# Fitting a nanobody to an Hsp20 protein

The surface this binder covers is mostly beta strand, with a few loop residues around it. It offers hydrophobic side chains from leucine, valine and phenylalanine alongside a stretch rich in charged residues. It belongs to an Hsp20/alpha crystallin family protein from a Bryobacteraceae bacterium, and the binder is a 120-residue nanobody.

Target sequence: MTVFLFSAPRQVAEWSPAVDIYRTVNGWILKFDLAGVRLEDVHVHFGKRCVKLSGVRRDSMLEDFCTHYSMEITYSRFERTVDLPEDLDAVKSRLEYQDGILLVRITRREEKTNE

Starting nanobody: QVQLQESGGGLVQAGGSLRLSCAASGSSISLYAVDWDRQAPGKQRELVATIARNGLTIYADSVKGRFTISRDNAKNTVYLQMNSLKPEDTAVYYCNAGDENSLNPDDDYWGQGTQVTVSS

The predicted pose of the binder on its target:
């Protein structure tokens, strides 16, 4: 069956980026696949026991003389919440963004809580 | 080697605003990620906000929508704009600067802190 249908816009506009979670000796690394997301459109927040990622993936390919034929990439607002099994109040974190990959590196701060 | 000096702290009523400054000397602040941490008496130091060299930010949920971290490399300074202040924000606020590729706290440079007191 051959169909020449133009794909309708999706009813749900949200995208939930994939994430790999690594446990390190002193904390965590979260690796998010944000292919096609611009740096300025990435927002990260820390909850008590979670990392919250949000933003928008914009379609920067605007061609005046074409119509949609087959569309599989979601260009919309995105959100991902990653729950972790420990509190994130007293951590140090660093962000890296390269080639559409966001790394959130989390290290427990050195504290004298049990002395 | 960079040296950091915080300023802008003080006493403010709940609902008020303050802007903290973290002025760098000895090196360009543009070379570092910069954090604002805070520590209330008897509590652990906690992360408030981070700004990376590339402008990416992290905020603690407790300050989301109220605090804004920003960087002015021409003035060699990082700011923390604190709006809608609450008594729970009372703490000594510290800035620190670190290499984005190092998570070792001993590699960071710290200021001496500035007191923020929010009265009800």
């Amino acid at each position: 069956m051959t169909v020449f249908l133009f794909s309708a816009p999706r009813q749900v506009a949200e995208w939930s980026p994939a994430v790999d979670i690594y446990r390190t000796v002193n904390g965590w690394i979260l690796k998010f696949d944000l292919a096609g997301v611009r740096l300025e459109d990435v927002h990260v927040h820390f909850g008590k026991r979670c990392v919250k990622l949000s933003g928008v993936r914009r379609d920067s390919m605007l061609e005046d003389f074409c119509t949609h034929y087959s569309m599989e990439i979601t260009y919309s607002r995105f959100e991902r919440t990653v729950d972790l099994p420990e509190d994130l109040d007293a951590v140090k974190s660093r962000l890296e963004y390269q080639d559409g990959i966001l790394l959130v590196r989390i290290t427990r701060r050195e504290e004298k809580t049990n002395e | 080697q960079v040296q950091l000096q915080e300023s802008g702290g003080g006493l403010v009523q709940a609902g008020g605003s303050l802007r903290l400054s973290c002025a760098a000397s000895g090196s360009s602040i543009s070379l570092y990620a910069v954090d604002w941490d805070r520590q209330a008496p008897g509590k652990q130091r906690e992360l408030v906000a981070t700004i990376a060299r590339n402008g990416l930010t992290i905020y603690a949920d407790s300050v989301k929508g109220r605090f804004t971290i920003s960087r002015d490399n021409a003035k060699n300074t990082v700011y923390l704009q604190m709006n809608s202040l609450k008594p729970e924000d009372t703490a000594v606020y510290y800035c620190n600067a670190g290499d984005e590729n190092s998570l070792n706290p001993d590699d960071d440079y710290w200021g001496q802190g500035t007191q923020v007191t929010v009265s009800s």

All structures here are computed, so every effect on binding is a prediction rather than a measurement. Numbering runs sequentially along each chain, without an antibody numbering scheme, and residues belong to the nanobody unless marked as the target's.

At the start, L56 and I58 in CDR2, the second of the three binding loops, lie on the hydrophobic patch, while Y59 pairs its backbone with target V44 and F46. Elsewhere, D35, D37 and D108 form salt bridges to a basic cluster of target K92, R94 and R109. Each trial modifies the best design so far and is compared with it, and only improvements are carried forward.

## Trial 1: L56R/D108E

Problem: Do you expect L56R/D108E to push the predicted affinity up or down?

Solution: Down, by a lot. Beforehand, L56 nestles among target L39, V42 and L95, and D108 in CDR3 pairs with target K92 and R94. The variant cannot be placed reliably on the target, so its contacts are unknown. A charged arginine plausibly suits the hydrophobic patch poorly, but the longer acid at 108 could share the blame.

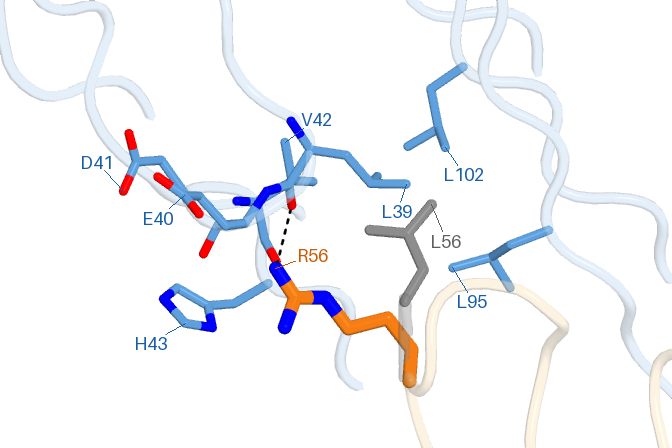
L56R near target L39, V42 and L95, with the old side chain in gray, the new one in orange and target residues in blue. Throughout, dashed lines are the polar contacts of just the one model drawn; only those that persist from model to model count as bonds in the text.

## Trial 2: A52I/L103Y

Problem: Is A52I/L103Y predicted to make the nanobody stickier toward the target?

Solution: No, it is expected to be far less sticky. In CDR2, I52 presses against target L95, which alanine only grazes. In CDR3, Y103 adds a hydrogen bond to target R105 but gives up leucine's packing against target R94 and T107. D108 also gains a salt bridge to target R109, so new contacts alone are no guarantee of improvement.

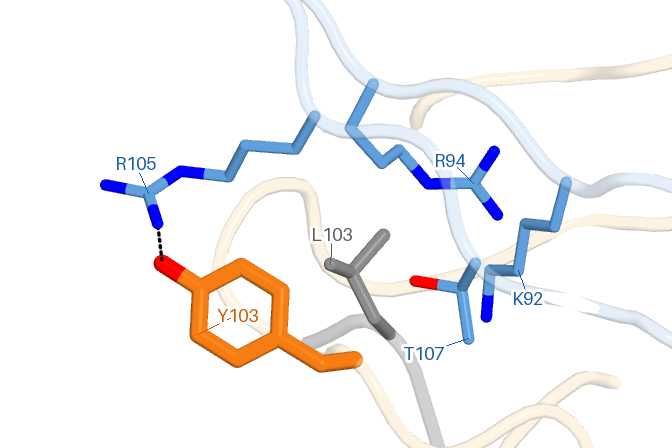
L103Y beside target R94, R105 and T107.

## Trial 3: A33Y/N54Y

Problem: With A33Y/N54Y in place, would you predict a stronger or weaker binder?

Solution: Much weaker, as modelled. Y33 in CDR1 keeps alanine's contact with target R94 and adds a hydrogen bond to the backbone of target L95. In CDR2, Y54 largely loses asparagine's contact with target L39. The rings may be too bulky for these sites, though their effects cannot be separated.

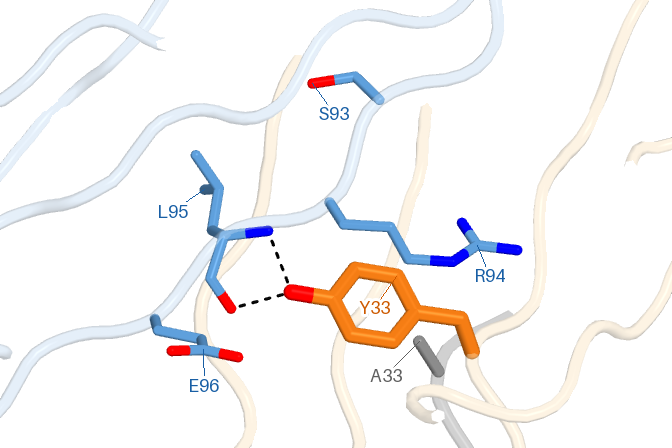
A33Y with target S93, R94, L95 and E96.

## Trial 4: T57P/Y59L

Problem: Which way does T57P/Y59L move the computed affinity, up or down?

Solution: Down. Position 57 in CDR2 only skims target V44 and L95 as either residue. L59 preserves the backbone hydrogen bonds to target V44 and F46 but loses tyrosine's packing against target H45. That loss may matter, or proline may strain the backbone near the paired strand.

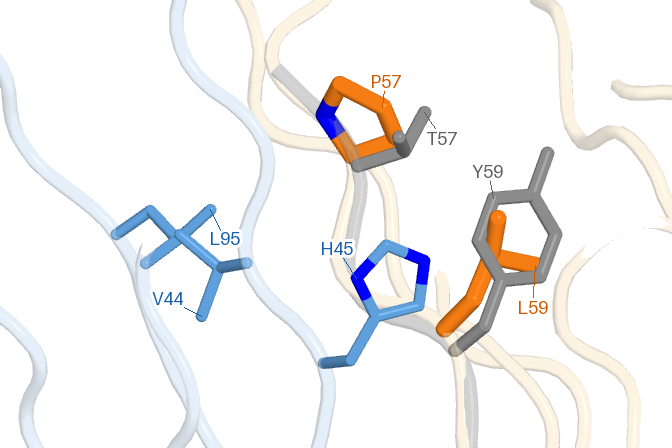
T57P and Y59L alongside target V44, H45 and L95.

## Trial 5: A33M/G98E

Problem: Should we expect a stickier binder from A33M/G98E?

Solution: No, the prediction is a far less sticky one. M33 reaches target S93 as well as R94. In CDR3, E98 forms a salt bridge with target R94, which glycine hardly contacts, while D35 loses its own bridge to that arginine. One reading is that the longer side chains crowd the arginine's surroundings.

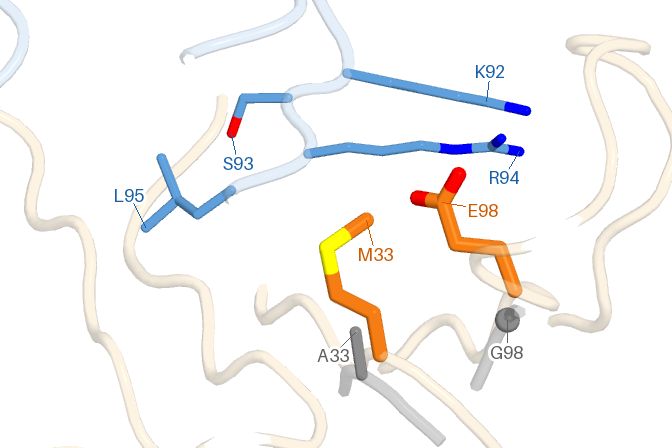
A33M and G98E around target S93 and R94.

## Trial 6: N54R/G98Q

Problem: If we make N54R/G98Q, is the modelled binder stronger or weaker?

Solution: Weaker, by prediction. R54 trades packing against target L39 for a hydrogen bond to the backbone of target Y97, and Q98 bonds to the backbone of target S93. Target R94 picks up hydrogen bonds from D99 and S102 but loses its contacts with A33 and D35. Again, a poorer result accompanies a rearrangement around this arginine.

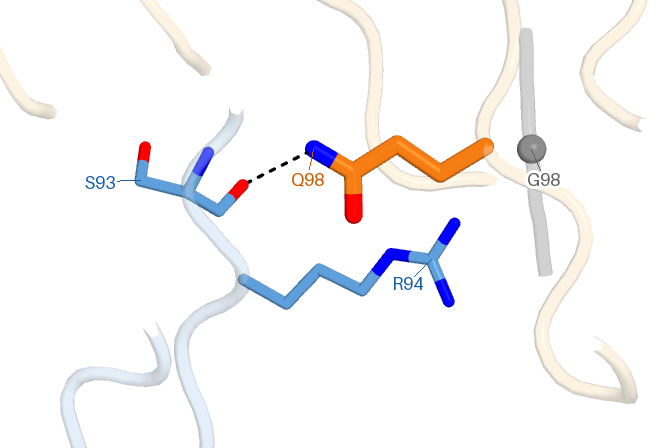
G98Q next to target S93 and R94.

## Trial 7: L56F/N101Q

Problem: What is your view on L56F/N101Q: does predicted affinity go up or down?

Solution: Down. F56 retains leucine's partners, target L39, V42 and L95, and adds target V44, but Y59 comes away from target H45. Position 101 in CDR3 shifts from brushing target E96 to brushing target R105. Perhaps the patch fits leucine's shape better than a rigid ring, though neither substitution is tested alone.

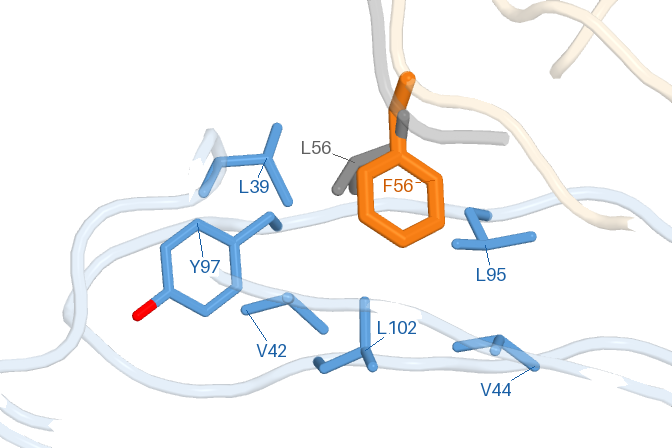
L56F among target L39, V42, V44 and L95.

## Trial 8: N104D/P105D

Problem: Is N104D/P105D expected to make the nanobody stickier?

Solution: Yes, it is predicted to be stickier, and both substitutions enter the best design so far. Beforehand, these CDR3 residues only graze target K92, and D104 still does. D105, however, lies against target R109, forms a salt bridge with it and hydrogen bonds to the backbone of target E110. D108 also gains a bridge to target R109, and E100 settles against target R94. Extra negative charge seems to suit the basic cluster.

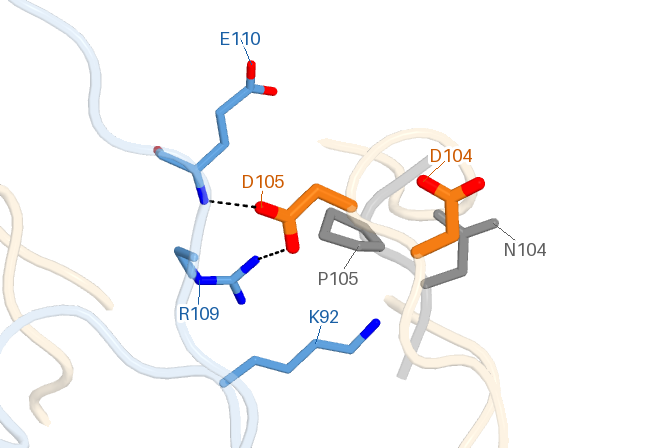
N104D and P105D with target K92, R109 and E110.

## Trial 9: S102D/D105E

Problem: Would you expect S102D/D105E to give a stronger or weaker binder?

Solution: Neither; predicted binding is comparable to before, so the pair is not kept. D102 makes the same backbone hydrogen bond to target K92 as serine. E105 keeps the salt bridge with target R109 but drops the bond to target E110, suggesting that charge matters more here than exact length.

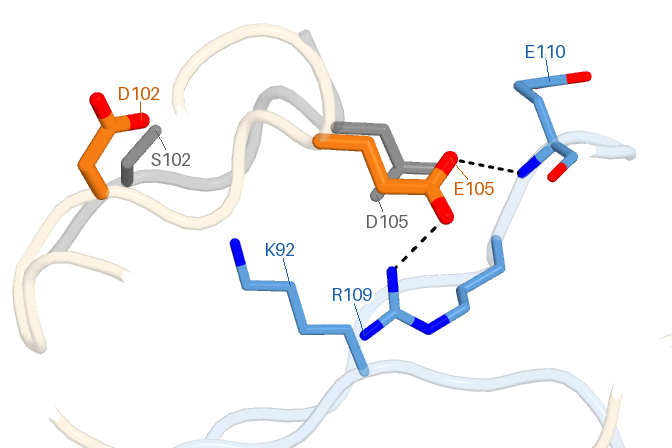
S102D and D105E near target K92, R109 and E110.

## Trial 10: D35W/D104S

Problem: Does D35W/D104S send the modelled affinity up or down?

Solution: Sharply down. D35 in CDR1 now bridges target R94 and R109. Tryptophan replaces those bridges with packing against target S93 and R94 and a hydrogen bond to the serine's backbone. S104 gains a backbone hydrogen bond to target K92, but A33 loses target R94 and D108 loses its bridge to target R109. The large ring probably disturbs the wider charged network.

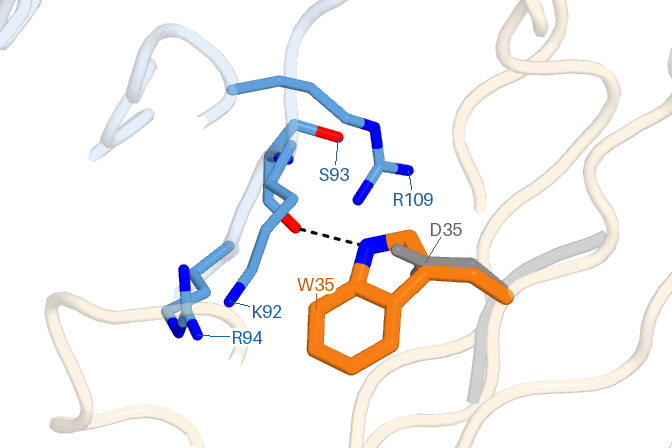
D35W amid target K92, S93, R94 and R109.

## Trial 11: Y59D/D104S

Problem: Would you predict that Y59D/D104S makes the binder stickier?

Solution: No, its computed stickiness is about unchanged, and neither substitution is adopted. Like tyrosine, D59 touches target H45 and pairs with the backbone of target V44 and F46, so a ring appears unnecessary. S104 again bonds to target K92. Since D104S is tolerated here, D35W looks like the main problem in trial 10.

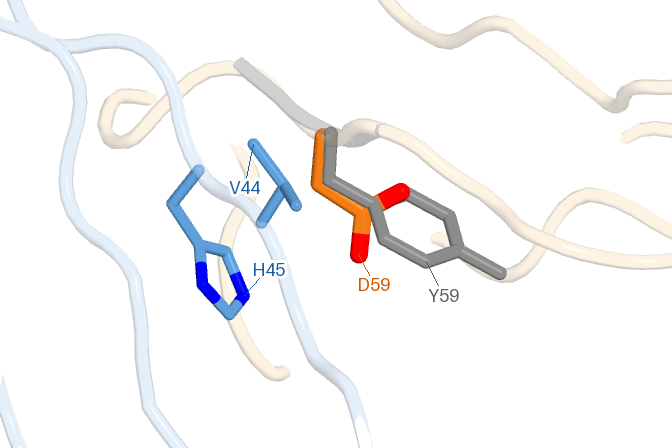
Y59D beside target V44 and H45.

## Trial 12: A52W/E100Q

Problem: After A52W/E100Q, would you call the predicted binding stronger or weaker?

Solution: Weaker, as computed. Where alanine scarcely reaches target L95, W52 leans on both target R94 and L95. Q100 loses most of glutamate's contact with target R94, which also swaps its salt bridge from D35 to D108. Both trials that enlarge A52 fare poorly, hinting at limited room, although each includes a second substitution.

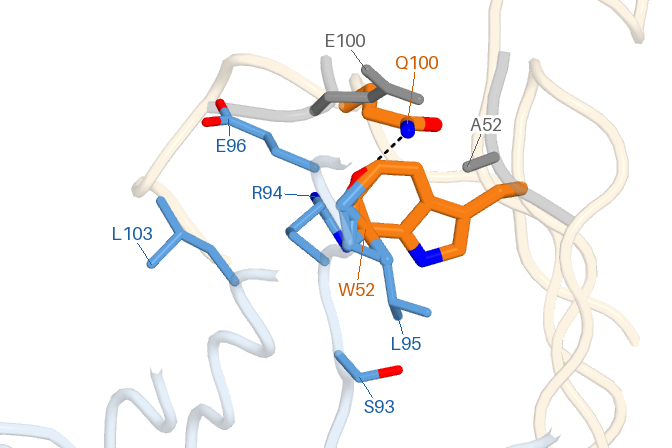
A52W and E100Q with target R94, L95 and E96.

## Trial 13: T57V/N101D

Problem: In your opinion, does T57V/N101D push predicted affinity up or down?

Solution: Up, and the pair joins the best design so far. Like threonine, V57 only skims target V44 and L95. N101 has no steady partner, while D101 sits near target E96, a normally unfavorable meeting of like charges. D108 gains a salt bridge to target R94, which may help, but the substituted residues' own contacts do not explain the gain.

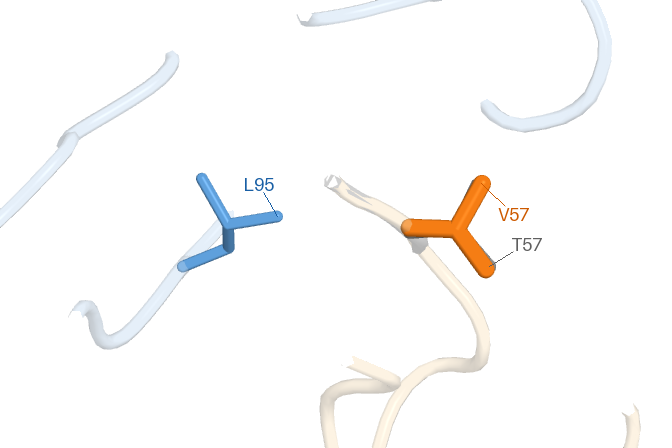
T57V near target L95.

## Trial 14: I58L

Problem: Is I58L likely to make the modelled nanobody stickier?

Solution: Yes, the prediction is stickier, and L58 is carried forward. Both isomers rest on target V44, F46 and L95. With leucine, framework residue A60 also meets target F46, while framework E46 moves away from the like-charged target D89 and Q44 leaves target A90. This lone substitution earns the credit, perhaps because moving the side chain's branch point lets the nanobody sit more comfortably.

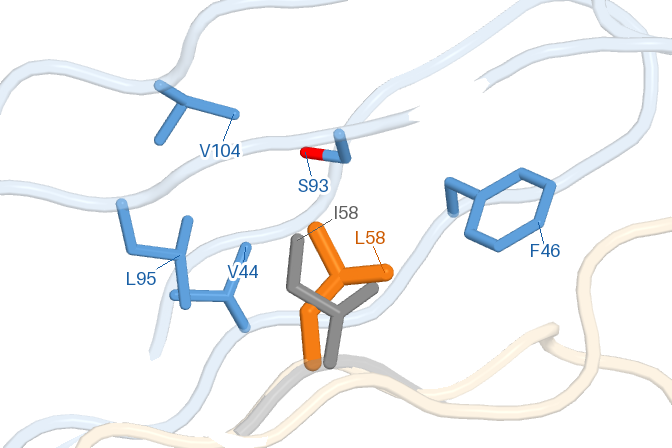
I58L against target V44, F46 and L95.

## Trial 15: D35N/L103D

Problem: If D35N/L103D is made, do you expect a stronger or weaker binder?

Solution: Neither; the prediction is much as before, and the best design so far stands. N35 gives up the salt bridges to target R94 and R109, and D103 loses leucine's contact with target T107. A new hydrogen bond from N96 to target R109 and renewed packing of Q44 against target A90 may compensate. The charge at 35 seems dispensable here, which points to bulk as tryptophan's drawback.

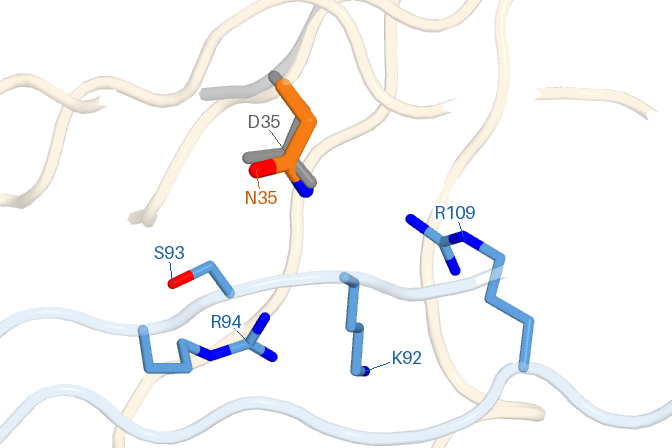
D35N with target S93, R94 and R109.

## Trial 16: D108Y

Problem: Would you say D108Y moves the computed affinity up or down?

Solution: Down. D108 forms salt bridges with target K92, R94 and R109. Tyrosine lies against target K92 and R94 and hydrogen bonds to the latter, but it has no charge to offer, and framework W110 loses contact with target R109. This position appears to prefer a compact acid to an aromatic ring.

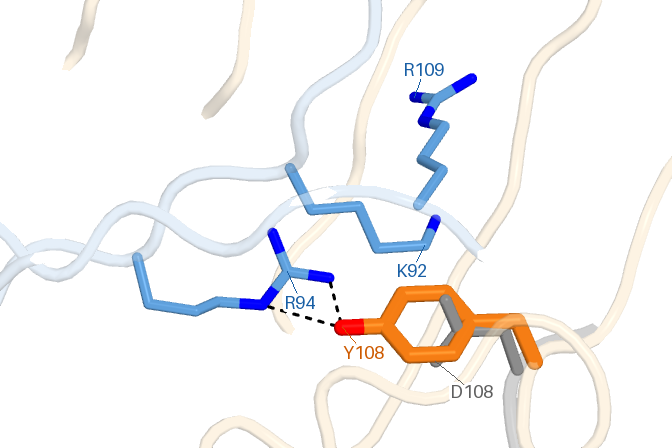
D108Y facing target K92, R94 and R109.

## The resulting design

The best design overall is: QVQLQESGGGLVQAGGSLRLSCAASGSSISLYAVDWDRQAPGKQRELVATIARNGLVLYADSVKGRFTISRDNAKNTVYLQMNSLKPEDTAVYYCNAGDEDSLDDDDDYWGQGTQVTVSS

It carries T57V/I58L/N101D/N104D/P105D from trials 8, 13 and 14. It is predicted to bind far better than the starting nanobody, and its interface is modelled with confidence.

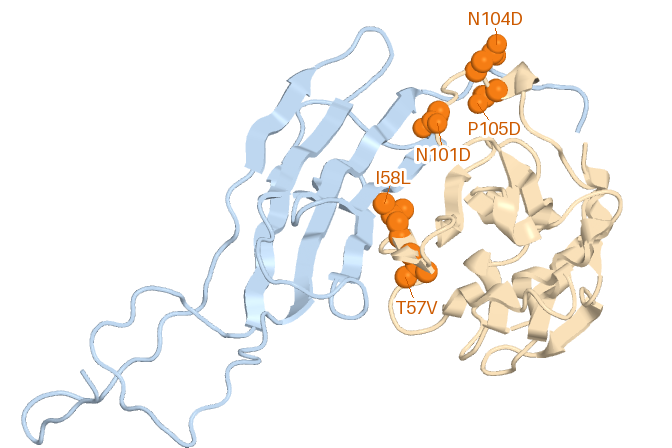
The whole final complex, with the target in pale blue, the nanobody in pale orange and side chains that differ from the start as orange spheres.

## What this target wants from a binder

On the hydrophobic patch of target L39, V42, V44, F46 and L95, the predictions favor leucine at nanobody positions 56 and 58. Position 59 supplies backbone pairing and can be tyrosine or aspartate, both of which touch target H45. Framework L47, A60 and D61 gather around target F46, though none is varied here.

Opposite target K92, R94 and R109, the predictions favor acidic side chains, especially aspartate at 108 and either acid at 105. D35 and D37 add further salt bridges, although asparagine is tolerated at 35.

The main thing to avoid appears to be extra bulk near target R94. Every design with a much larger side chain at 33, 35, 52 or 98 is predicted to bind worse, as are those with arginine or phenylalanine at 56 or proline at 57. These warnings come from paired substitutions, so they are less certain than the predicted preferences for L58 over isoleucine and D108 over tyrosine.